# A nanobody at the N-terminus of a bacterial HIT protein

A methionine opened the chain of the target, a bacterial histidine triad (HIT) protein, and its flexible, oily side chain rested against the nanobody binder. Every structure and binding effect described here was computed, and none was measured.

Target sequence: MPSIFTKIINREIPAHIVAEDEQHIAFLDIMPLVKGHVLVVPKEEVDYIYDLDDELYASLHLFAKKVAKAQESVIKCTRIGVAVIGLEVPHVHIHLVPLRSMDDINFSRPKLQLEPSEMEEIASKIKLAFDQGN

Starting nanobody: QVQLVESGGGMVQPGGSLRLSCAASGFTLGRHDMHWVRRAPGKGPEWVSTIFAYIGILSYADSVEGRFTISRDNAKNTLYLQMNSLKPEDTALYYCAKRNRDNRRKTEFYWGQGTQVTVSS

Numbering runs sequentially along each chain and follows no antibody scheme. Target M1 lay against binder H35, V37, W47 and F109. The binder's CDR2 loop met a largely hydrophobic surface including target I4, I13 and M31, while CDR3 laid arginines near target D47, Y48 and P90. Each variant was made from, and compared with, the best design so far: the incumbent.

## CDR3 and the acidic patch

With R99Y/R101E, predicted binding went down sharply. Binder R99 had formed a salt bridge with target E45, while R101 paired with target D47 and hydrogen-bonded to the backbone of G86 and L87. The variant could not be placed reliably. Removing positive charges and adding a negative one probably suited this acidic surface poorly.

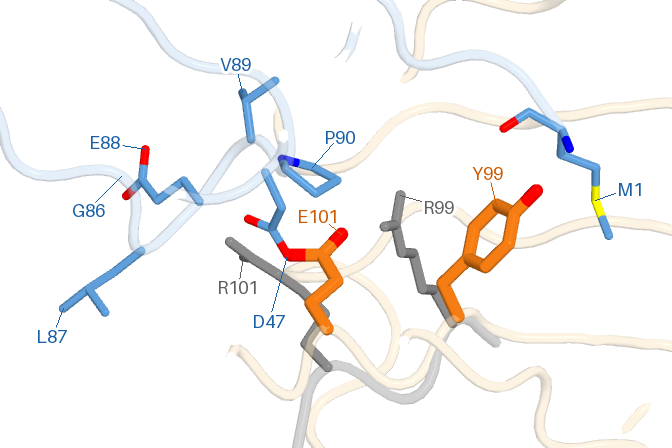
R99Y/R101E laid onto the incumbent's pose near target D47, G86, L87 and P90, with old side chains gray, new ones orange and target residues blue. The close-ups each come from a single predicted structure, whose polar contacts are dashed; the text goes by what most predictions agree on, which may be fewer bonds.

When R99L was applied alone, modelled binding fell steeply. Leucine could in principle lean on target P90 as arginine had, but it is shorter, uncharged and lacks side-chain hydrogen-bond donors. No dependable pose emerged, suggesting that hydrophobic contact was not enough.

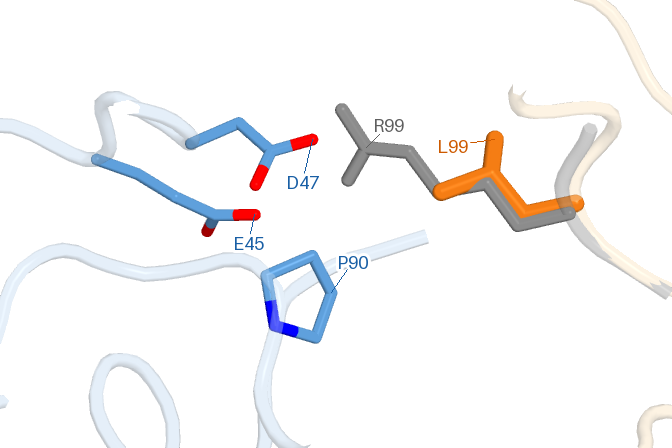
R99L overlaid on the incumbent's pose beside target E45, D47 and P90.

Variant R101Y had far lower predicted affinity than the incumbent, and its placement was uncertain. A likely reason was that tyrosine's neutral hydroxyl could not replace a guanidinium group serving both target D47 and the G86 and L87 backbone.

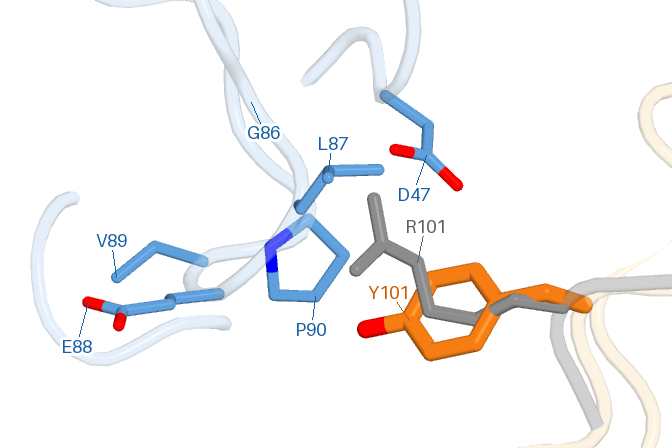
R101Y laid onto the incumbent's pose near target D47, G86, L87 and P90.

## The CDR2 turn and the loop around P90

In the presence of I55G, computed binding appeared greatly enhanced, and this variant became the incumbent. Isoleucine had rested on target M31, whereas glycine only grazed I30 and M31. Next door, binder Y54 left target E88, settled against I4 and F5, and hydrogen-bonded to D29. Glycine's small size and backbone freedom may have let the tyrosine reach this spot.

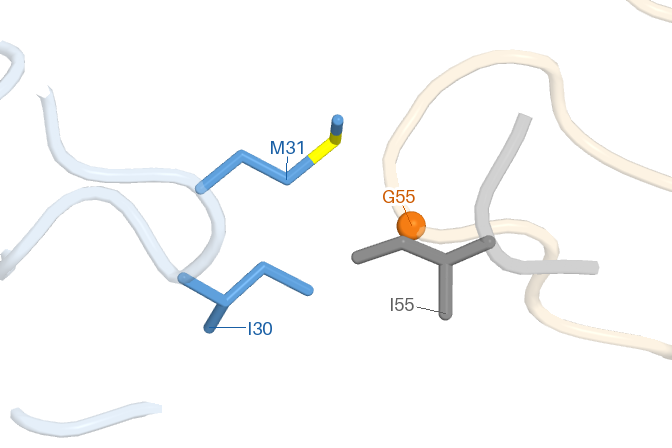
I55G beside target I30 and M31.

Adding R101F to the I55G design sent predicted binding far down, with no trustworthy pose. A phenyl ring might cover target P90, but could offer neither arginine's salt bridge to D47 nor its hydrogen bonds to the target backbone.

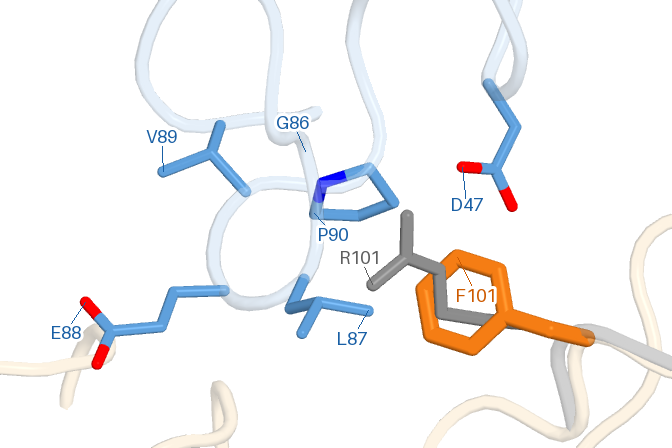
R101F overlaid on the incumbent's pose near target D47, G86, L87 and P90.

## The N-terminus and first helix

When H35Y was applied, expected binding stayed about flat, and the incumbent stood. Histidine and tyrosine both pressed against target M1, so the larger ring seemed to do the same job.

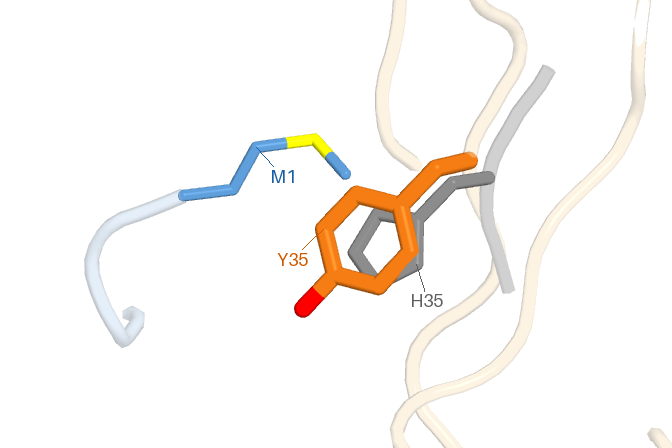
H35Y next to target M1.

Variant F52M showed much lower modelled affinity. Binder F52 had lain against I4 and K7 in the target's first helix, and the methionine variant found no convincing placement. A flexible chain was perhaps a poor stand-in for a broad, rigid ring.

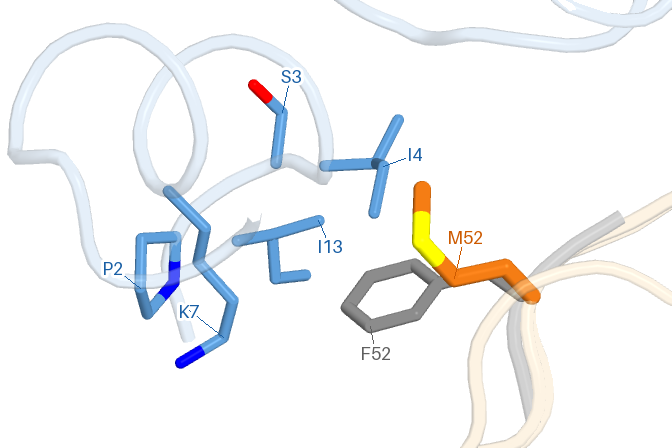
F52M laid onto the incumbent's pose near target I4, K7 and I13.

With F52Y present, predicted binding appeared essentially unaffected. Tyrosine kept the contacts with target I4 and K7, supporting the idea that the ring mattered. The incumbent retained phenylalanine.

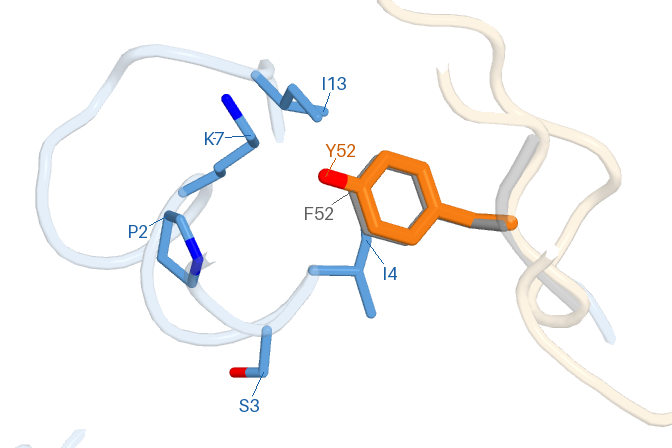
F52Y beside target I4, K7 and I13.

## Across the CDR2 and CDR3 surfaces

With I57L/R99H, computed binding dropped a long way. Binder I57 had touched target I4 and I13, and R99 had reached E45 and P90. The new pose was unreliable. The R99L result made losing arginine a plausible cause, but I57L's own effect remained unknown.

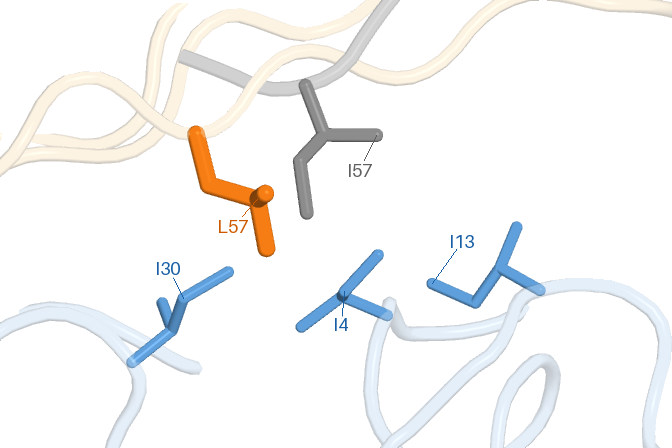
I57L among target I4, I13 and I30.

When R99E/R101F was introduced, predicted binding fell heavily, leaving no clear pose. Neither new side chain could reproduce the arginines' salt bridges to target E45 and D47, and glutamate may have added repulsion.

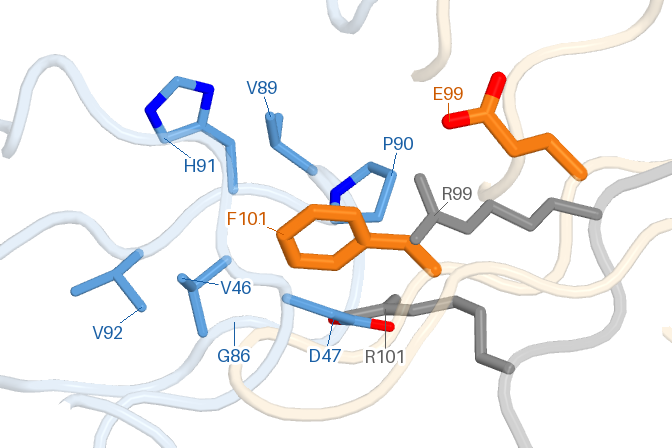
R99E/R101F overlaid on the incumbent's pose near target D47, G86 and P90.

Variant A53R/G55F had far lower expected affinity than the incumbent. Where alanine had made no steady contact, R53 formed a salt bridge with target E88. F55 pressed on target I30 and M31, and binder R105 gained a salt bridge to target D51. However, binder Y54 lost its packing against target F5, D29 and L39. Renewed bulk at position 55 may have dislodged it, although A53R could also have contributed.

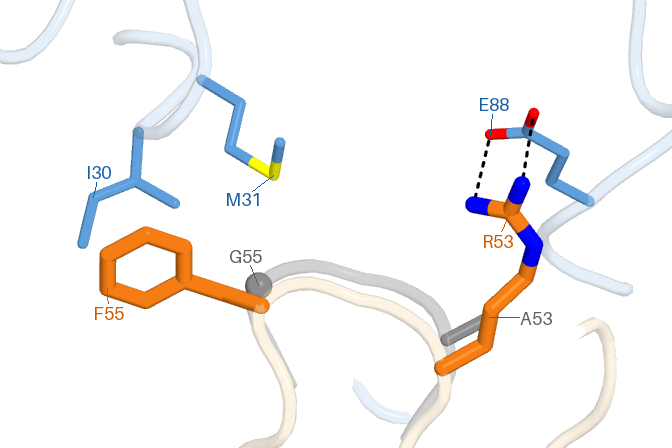
A53R/G55F with target I30, M31 and E88.

In the presence of H32Y/R101Y, modelled binding appeared greatly diminished. Binder position 32 made no steady contact either way. Y101 still met target P90 but lost arginine's polar bonds, and binder R104 parted from target D51, even as R99 picked up D47. R101Y was the likelier cause, given its earlier result alone.

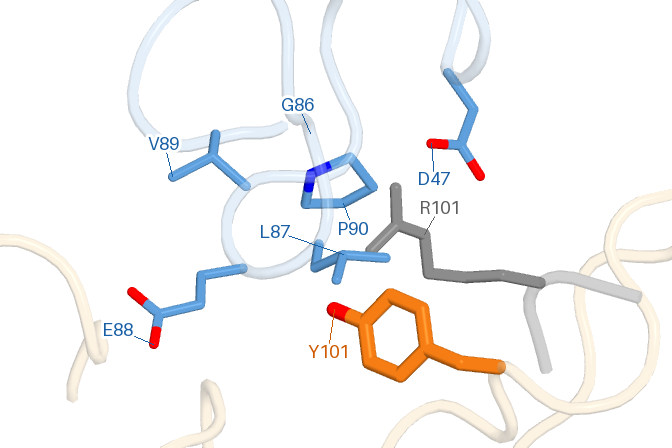
R101Y near target D47, G86, L87 and P90.

With R104I, predicted binding went down. Isoleucine kept the contact with target Y48 but gave up the salt bridge to D51. Binder R105 paired with D51 instead, and R99 with target D47, yet this rearrangement apparently did not compensate.

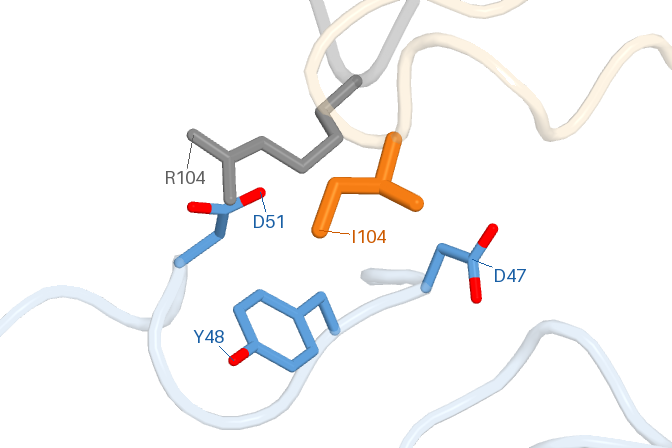
R104I beside target D47, Y48 and D51.

## Around M1 and the interface rim

When F52Y/F109L was applied, computed binding stayed roughly level, and neither substitution was kept. Y52 held target I4 but no longer K7, while L109 merely brushed target M1, where phenylalanine had sat snugly. The contacts did not explain why these losses cost so little.

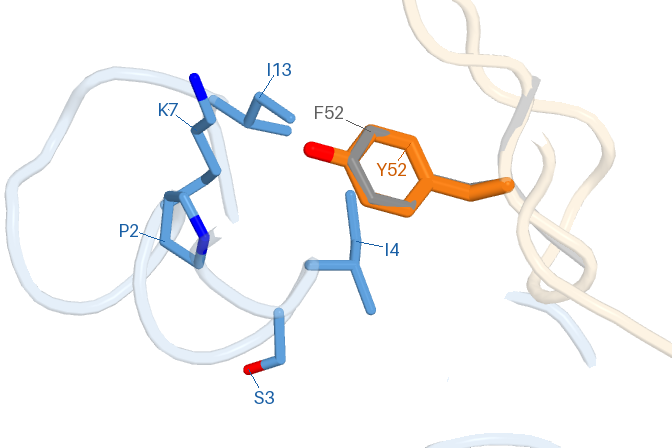
F52Y near target S3, I4 and K7.

Variant D33Q/S59K had much lower predicted affinity. Binder D33 had only skimmed target P90, as S59 had target K7, and the variant could not be positioned with confidence. Such faint contacts left the decline unexplained.

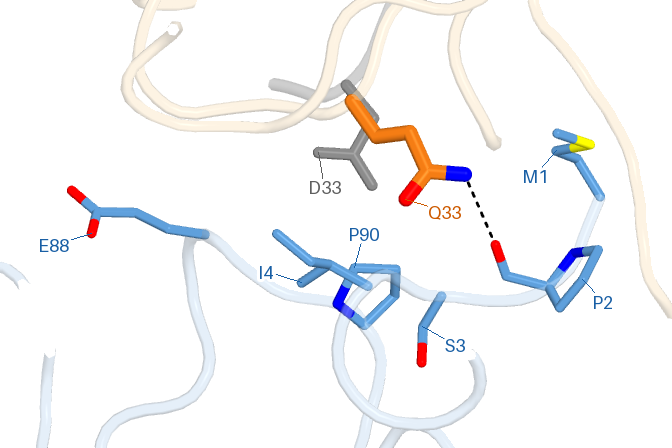
D33Q near target M1, P2, E88 and P90.

With H32L present, modelled binding appeared little changed, and the incumbent remained. Histidine had made no lasting contact, and leucine just reached target L87 and E88, presumably too lightly to matter.

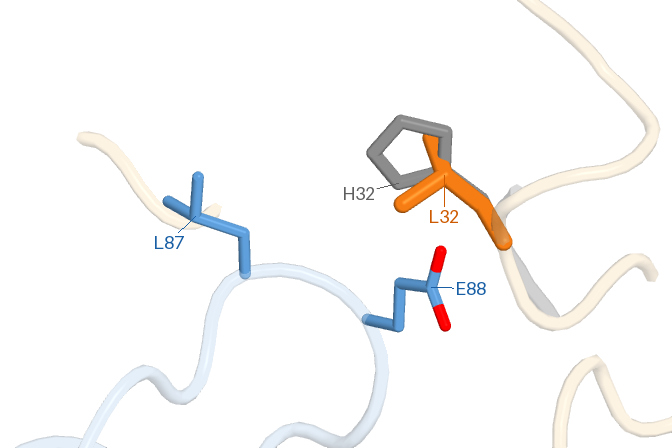
H32L beside target L87 and E88.

With H35F/F109Y, predicted binding went up, and both substitutions were carried forward. Both rings still lay against target M1, and Y109 added a hydrogen bond to its backbone. Binder R99 exchanged its salt bridge with target E45 for hydrogen bonds to the backbone of M1 and P2. Holding the terminus by both side chain and backbone may have helped, though neither substitution was tested alone.

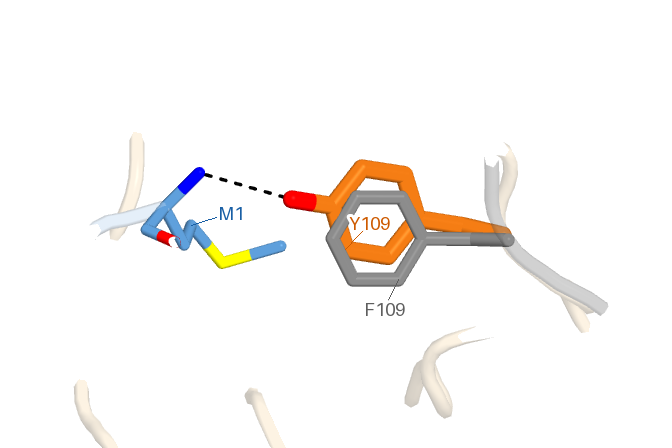
F109Y next to target M1.

## What the predictions favored

The best design overall was H35F/I55G/F109Y. It was predicted to bind far better than the start, with moderate confidence in its modelled interface.

Final nanobody: QVQLVESGGGMVQPGGSLRLSCAASGFTLGRHDMFWVRRAPGKGPEWVSTIFAYGGILSYADSVEGRFTISRDNAKNTLYLQMNSLKPEDTALYYCAKRNRDNRRKTEYYWGQGTQVTVSS

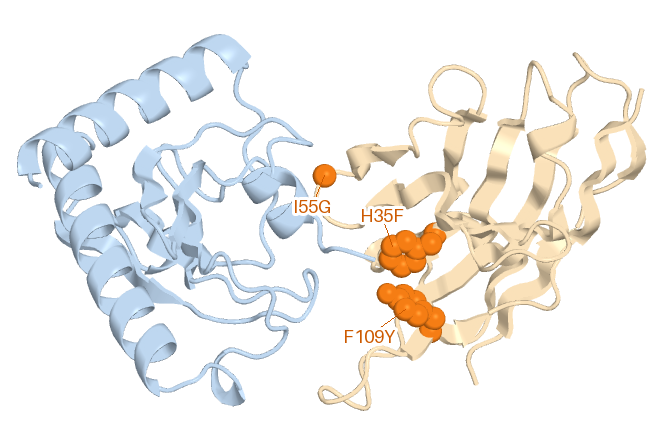
The final complex, with the target pale blue, the binder pale orange and the H35F/I55G/F109Y substitutions as orange spheres.

Around target M1, the predictions favored a hydrophobic cradle of binder F35, V37, W47 and Y109, with Y109 and R99 hydrogen-bonding to the target backbone. In CDR2, they favored phenylalanine or tyrosine at 52 and glycine at 55, with Y54 seated among target I4, F5, D29, I30, L39 and V89, and binder I57 covering nearby isoleucines. In CDR3, they favored arginine at 99, 101 and 104, the latter two pairing with target D47 and D51.

The changes to avoid, by these predictions, were neutral or acidic replacements for those arginines, methionine at 52, the D33Q/S59K pair and bulk at 55, where a side chain's own contacts seemed worth less than the fit of its neighbor.